The target was the bifunctional phosphopantothenoylcysteine decarboxylase/phosphopantothenate--cysteine ligase CoaBC from a Chloroflexota bacterium, possibly just one domain of it.

Target sequence: MGKGGDLAGRTVVVSAGGTVEPIDPVRVITNHSSGKMGYALAEAARDRGADVVLVTAPTSLADPALVKVVQVRTAEEMGQAIQEHVTKADALVMAAAVADYRPTETAGQKIKKADDDLNISLAKTTDILKSAKGNFVRVGFAAESQNLVENAKAKVGSKNLDLIAANDITAEGSGFGSDTNKVTLIDRDLAVEELPLLNKYDVSNRILDRVKGLFRD

Starting minibinder: EAEVIFDPDFGDYNILIIDDGLIIAFPKDGSIKKARYEYDPEKNEITVYFDNGETVTIRKLSDEENEAYFS

Predicted structure:
């Protein structure tokens, strides 16, 4: 049973998918993400009455009904789309796997000859959550294999988050692409709540329960 | 040396995982079926060898270079 209408009148921006940073027309740098967590968040927020904007990199998932879907590819495109929508939003939930690096230049044509070595330099992408301007609840995600709580706590401070959802990617049933997730929530006070293994829709509702308590009005 | 990893969540792409933050994807229905990479610690460069004979040499910008690039 959902919370039914308790987010009515709120706008929630959710990111999803793994960004795609072209090397040339056919090869890309990307991240390992099915998009399932972000899509579940968008659906859960919708089901609770929120106006939802889903900013998504490519996935194999069908667009959720009654959600404004904004298709993007790159970290830069995602950042621009998010900034456009968060100025009037109550919350930003960054569930996307945003590439940390992009080529400084993109080759205009596919490289086809062995004699033509391609040399590329990678620049760091802009941190979307840290750079986004507005008065909204800031939720981040982290995927961790070691030192989950310590690393997630550090990210709360460094990225100015109100809440972080840290996923233990080594836990059974918690890998990328799974329908379930083992998540630990850490808030701005660094209080830790370890959730049981839940399906992503239920994880989404637990996150949104915390977000509802953080709205700035 | 790393091998191509098949991951159904990447759809029509094969992927090569180099490190936690660097994944290269290329089409499954293309001419490339395998790739490997080598790391040169003296140059801090990664060279990816695709089985069609193409190569890509990758270097992450240093923190100083990255700051200059965005300034």

All structures and effects on binding here were computed in silico rather than measured.

## Trial 1: F50M, L61I

The F50M/L61I variant showed far poorer predicted binding, so the starting design remained the incumbent. Binder F50 had only grazed target R27, but loop residue L61 had packed against target L122 and A123 and shared a backbone hydrogen bond with L122. Isoleucine branches closer to the backbone and may have disturbed that pairing, although the variant had no reliable pose to inspect.

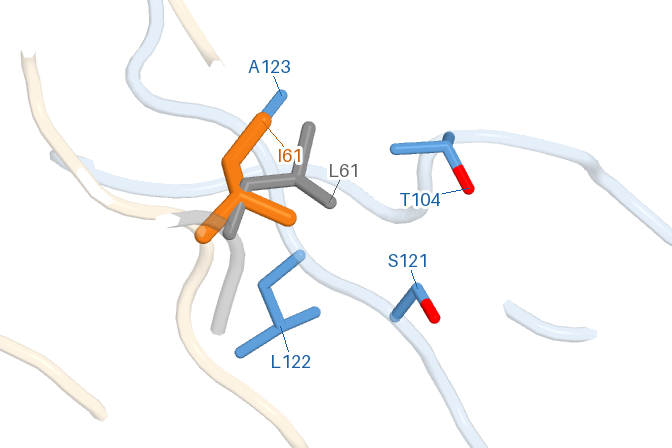
L61I near target L122 and A123, with the old side chain gray, the new one orange and target residues blue. These views use one predicted model apiece and draw its polar contacts as dashes; some don't hold up in repeat predictions, and the text doesn't count them.

## Trial 2: L22F, F70Y

With L22F and F70Y, predicted affinity held about steady, and neither was kept. In binder strand 2, F22 still touched target I29 but lost leucine's contact with L122. In the helix, Y70 gained a hydrogen bond to the target's K124 backbone while losing A123. Gains and losses may have cancelled.

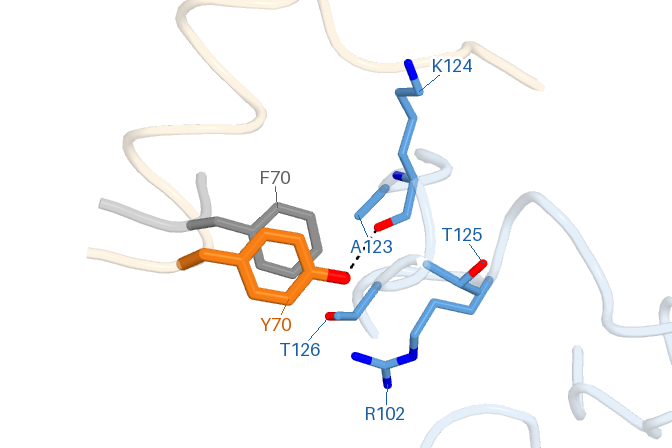
F70Y beside target A123 and K124.

## Trial 3: F10M, P27M, V56T

When F10M, P27M and V56T were applied, predicted binding went down sharply, leaving no trustworthy pose. Binder F10 had rested on target T30, N31 and H32, P27 on V26, and V56 on L118 and I120. Threonine would put a hydroxyl against those last two greasy side chains, but any of the three rejected substitutions could have been responsible.

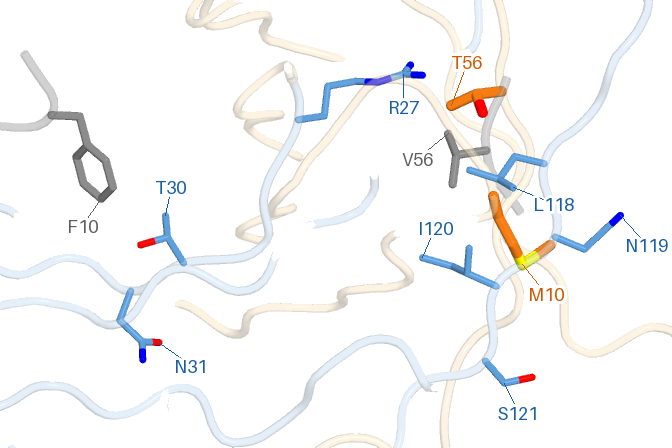
F10M and V56T, laid onto the earlier pose, near target T30, N31, L118 and I120.

## Trial 4: I15P, P27L, I32L

The I15P/P27L/I32L form was predicted to grip the target far less tightly and was dropped. Binder I15 and I32 had made no stable target contacts, while P27 had packed on target V26. Proline lacks a backbone NH, so placing it in strand 1 may have damaged the binder's own sheet. No dependable pose emerged to distinguish that from the loss of P27.

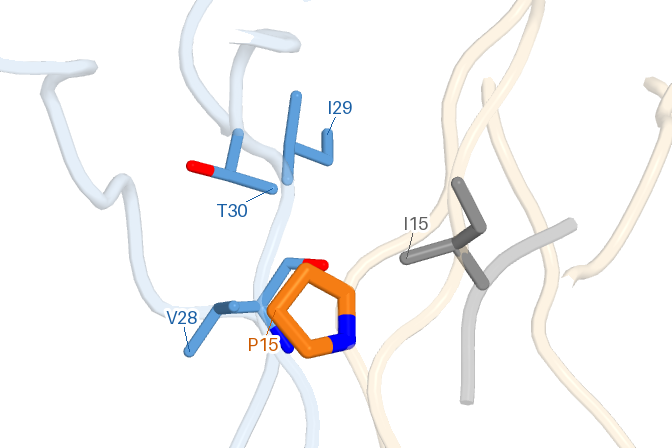
I15P, laid onto the earlier pose, with target V28, I29 and T30.

## Trial 5: P8K, E54S

P8K with E54S was strongly affinity-enhancing in the prediction, and the pair became the incumbent. Binder position 8 had no consistent target contact before or after. In strand 5, E54's salt bridge to target R27 gave way to a serine hydrogen bond, plus contact with target D116. Removing a negative charge near the target's D115, D116 and D117 plausibly helped, though P8K could have contributed by changing its loop.

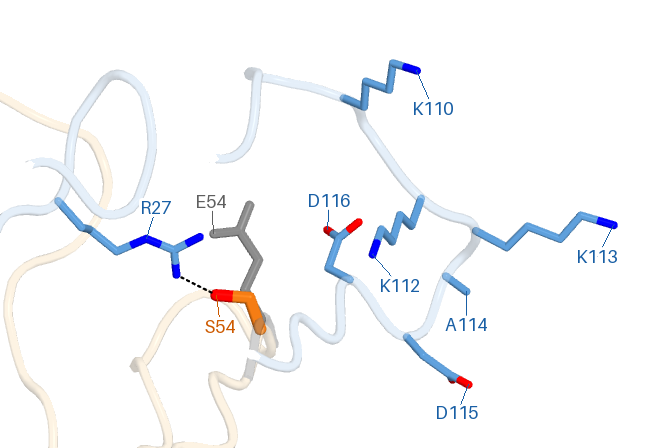
E54S with target R27, D115 and D116.

## Trial 6: F10Y, F70Y

In the F10Y/F70Y variant, predicted recognition of the target improved, and both substitutions were carried forward. Binder Y10 kept the packing on target T30 and H32 and added a hydrogen bond to the H32 backbone. Y70 bonded to the target's K124 backbone, this time retaining A123. Tyrosine seemed to suit both sites by preserving the ring while offering a hydroxyl to nearby polar groups.

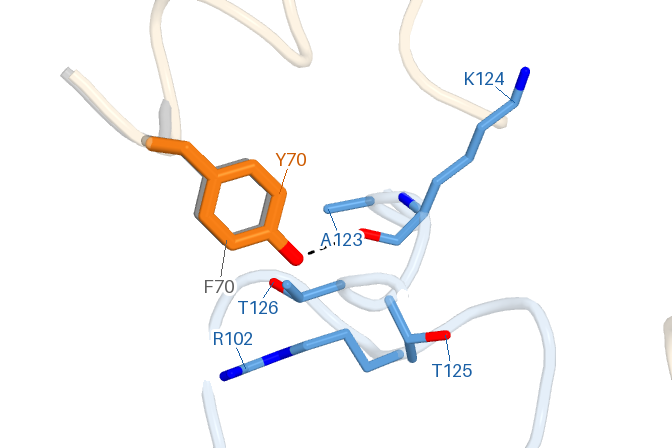
F70Y with target R102, A123 and K124.

## Trial 7: I17K, F26W, V56L

The I17K/F26W/V56L variant showed better predicted binding and took over as the incumbent. Binder position 17 stayed out of steady contact, and W26 only brushed target V26 and R27, as phenylalanine had. The longer L56 reached target I23 as well as L118 and I120, while binder T57 picked up target N119 and S54 lost its bond to R27. Fuller hydrophobic packing was a possible cause, but L56 was not tested alone.

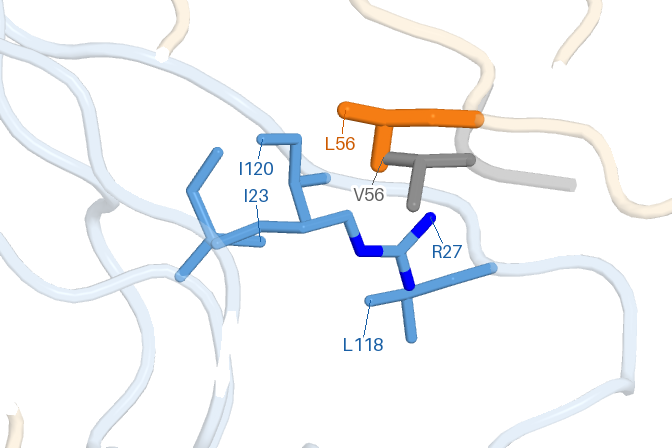
V56L among target I23, L118 and I120.

## Trial 8: P27A, N66S

Once the binder carried P27A and N66S, its predicted affinity fell steeply, and the incumbent stood. Alanine gave up most of proline's contact with target V26. In the binder's helix, S66 kept the hydrogen bond to the target's K124 backbone but packed on A123 instead of K124. Losing proline may have cost both a nonpolar contact and rigidity in strand 2.

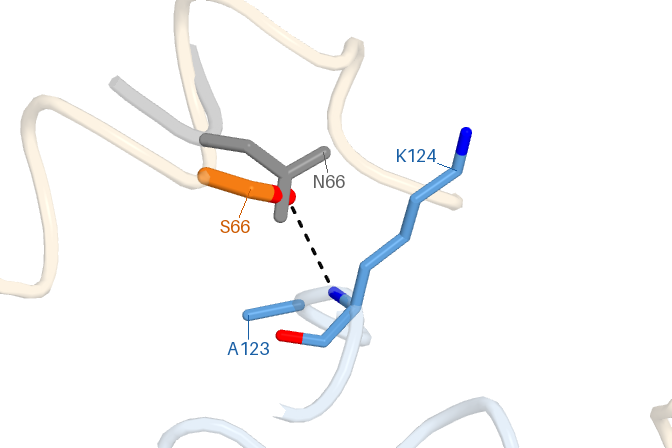
N66S beside target A123 and K124.

## Trial 9: K60M, N66S

With K60M and N66S applied, predicted binding went down, and both were discarded. Binder M60 added target L122 to lysine's contact with Y101, S66 again shifted toward target A123, and binder L61 again lost target T104. The decline was milder than in trial 8, which hinted that P27A had done harm there, unless M60 was compensating here.

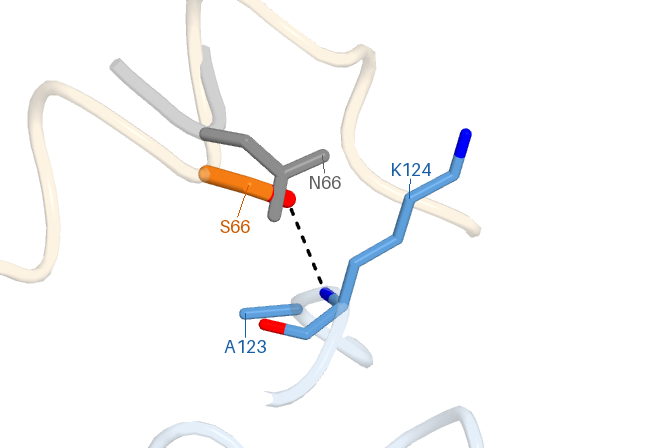
N66S with target A123 and K124.

## Trial 10: F50L, N66D

The F50L/N66D form gripped the target less tightly in the prediction and was not kept. Binder F50, in strand 4, had by now settled against target R27, which leucine hardly reached. D66 preserved asparagine's contacts with target K124, while binder Y10 lost its T30 packing and H32 backbone bond. An aromatic face can stack on arginine, so losing the ring may have mattered.

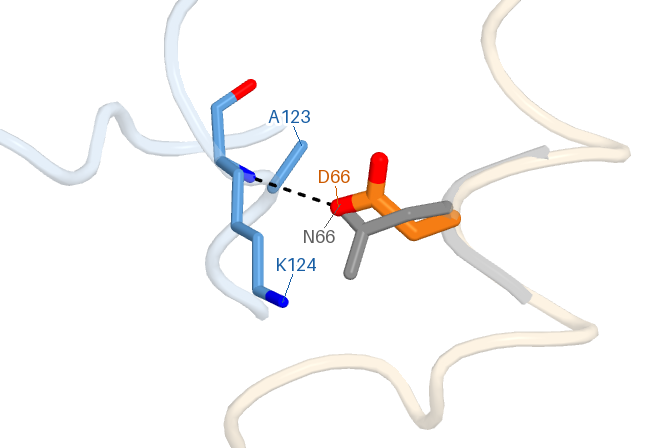
N66D next to target A123 and K124.

## Trial 11: A25V, L61N

A25V with L61N was predicted to be strongly affinity-reducing, and the incumbent stayed. Binder A25 had paired backbone to backbone with target V28, and L61 with L122, while also packing on T104, L122 and A123. Valine might have crowded the first pairing, and asparagine offered little nonpolar surface at the second. Without a credible pose, both remained guesses.

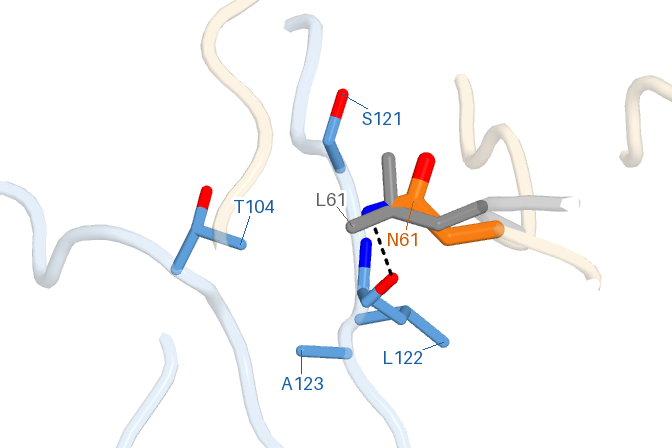
L61N with target T104, L122 and A123.

## Trial 12: E3R, P27S, F50I

In the E3R/P27S/F50I variant, predicted recognition was far poorer than in the incumbent, which was retained. The binder shifted, and none of the new residues held a stable contact. Its E3 had only skimmed target P25, whereas P27 had packed on V26 and F50 on R27. Removing two neighboring supports together seemed the likelier cause.

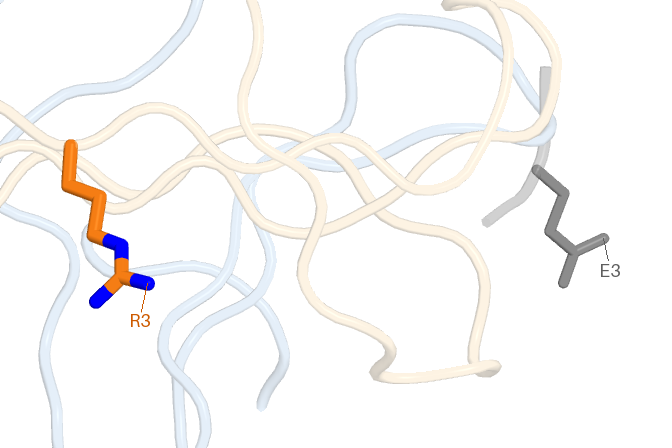
E3R, with the old binder laid onto the new pose and no target residue close enough to draw.

## Trial 13: V4E, D63E

The V4E/D63E variant showed much poorer predicted binding, had no convincing pose and was rejected. Binder V4 had nestled against target P25 and V28, a nonpolar spot ill suited to a carboxylate. Binder D63 had formed a salt bridge with target K124. Glutamate preserved that charge, so V4E was the stronger suspect.

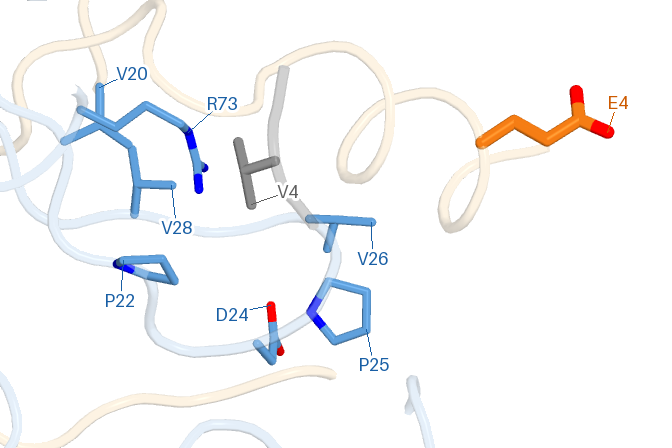
V4E, laid onto the earlier pose, near target P25 and V28.

## Trial 14: Y10L, L56V

With Y10L and L56V, predicted affinity held roughly steady, and the incumbent was kept. Binder L10 lost tyrosine's hydrogen bonds to target T30 and H32, barely reaching H32, and V56 lost target I23. Meanwhile, binder S54 regained its bond to target R27, K60 touched L122 and L61 touched S121. These gains may have offset the losses, and neither Y10 nor L56 appeared essential.

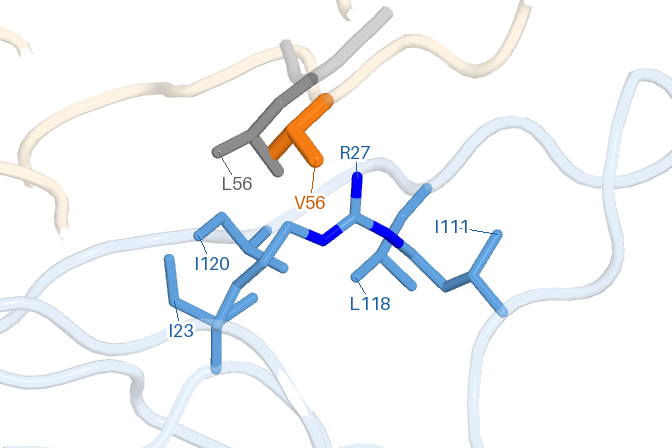
L56V with target I23, L118 and I120.

## Trial 15: T57D, Y70H

When T57D and Y70H were applied, predicted binding dropped heavily, no reliable pose remained, and neither was adopted. Binder T57 had made backbone hydrogen bonds to target L118 and I120 and packed on N119. Aspartate favors strands much less than threonine and may have weakened this pairing. Histidine may also have failed to reproduce Y70's hold on target A123 and K124.

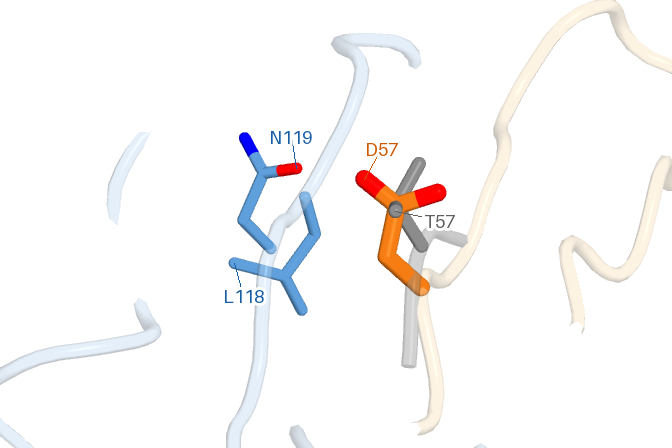
T57D, laid onto the earlier pose, beside target L118 and N119.

## Trial 16: G21S, R59W, L61M

The G21S/R59W/L61M form was predicted to grip less tightly and was set aside. Binder S21 pressed on target D100 and Y101, which glycine had only grazed. W59 kept its backbone bonds and added packing on target N119, I120 and S121, while M61 matched leucine's contacts. The added contacts did not explain the decline, though losing glycine might have strained its loop.

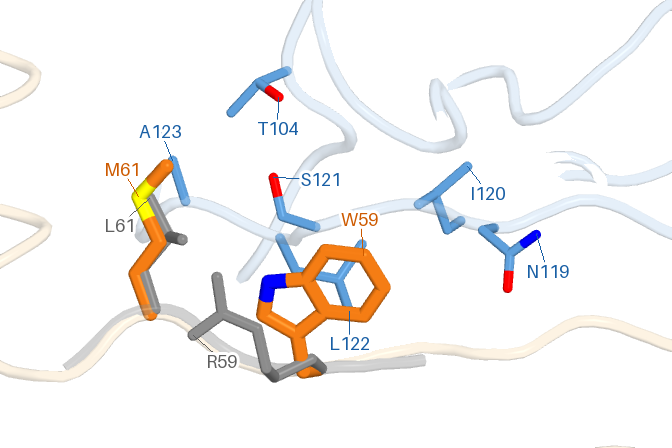
R59W and L61M along target N119 to A123, with T104.

## Trial 17: S54K, L61W

S54K with L61W was affinity-reducing in the prediction, so the incumbent remained. Binder K54 hydrogen-bonded to the backbone of target D115, which serine had scarcely touched. W61 kept leucine's contacts, but binder Y69 lost target T104 and A123, suggesting that the bulky indole displaced it.

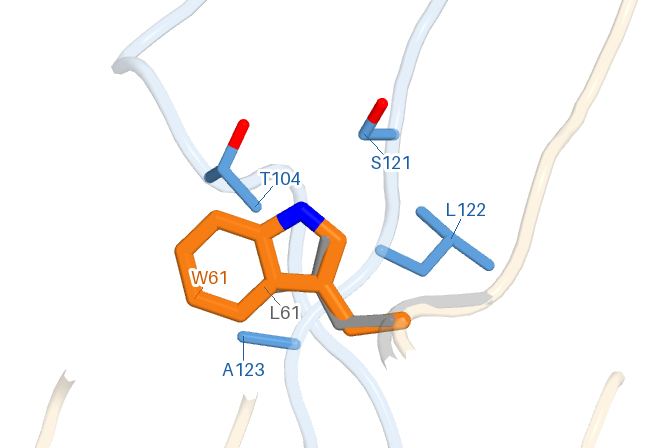
L61W against target T104, L122 and A123.

## The final design

The best design came from trial 7, carried P8K, F10Y, I17K, F26W, E54S, V56L and F70Y, and was predicted to bind far better than the start.

Final sequence: EAEVIFDKDYGDYNILKIDDGLIIAWPKDGSIKKARYEYDPEKNEITVYFDNGSTLTIRKLSDEENEAYYS

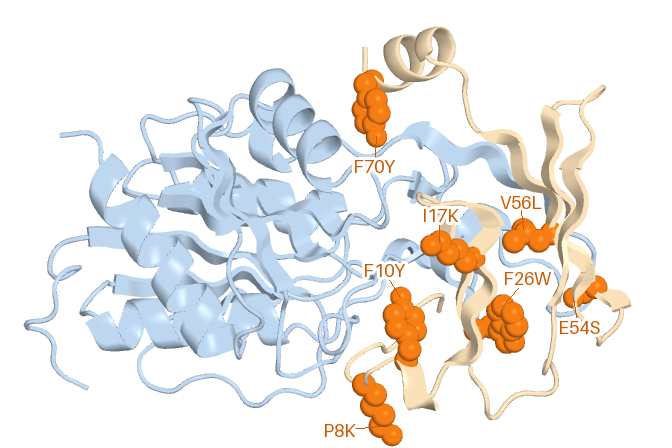
The final complex, with the target pale blue, the binder pale orange and side chains that differ from the start as orange spheres.

The predictions favored a binder that paired with two target strands. Binder I23 and A25 made backbone bonds to target T30 and V28, while T55, T57, R59 and L61 ran along target L118 to L122. Nonpolar side chains at binder positions 22, 56 and 58 covered target I23, I29, L118, I120 and L122, with either leucine or valine workable at 56.

Around that core, the predictions favored binder V4 against target P25 and V28, P27 against V26, an aromatic F50 on R27, and a small, neutral residue at 54. Tyrosine suited position 10 but was replaceable. Binder D63, N66 and Y70 held target K124, with Y69 on T104 and A123.

Every variant replacing binder P27, F50, L61 or N66 was predicted to bind worse, although none changed them singly. The predictions also argued for avoiding acidic residues at binder positions 4 and 57 and proline within strand 1, and extra contacts alone did not ensure a better design.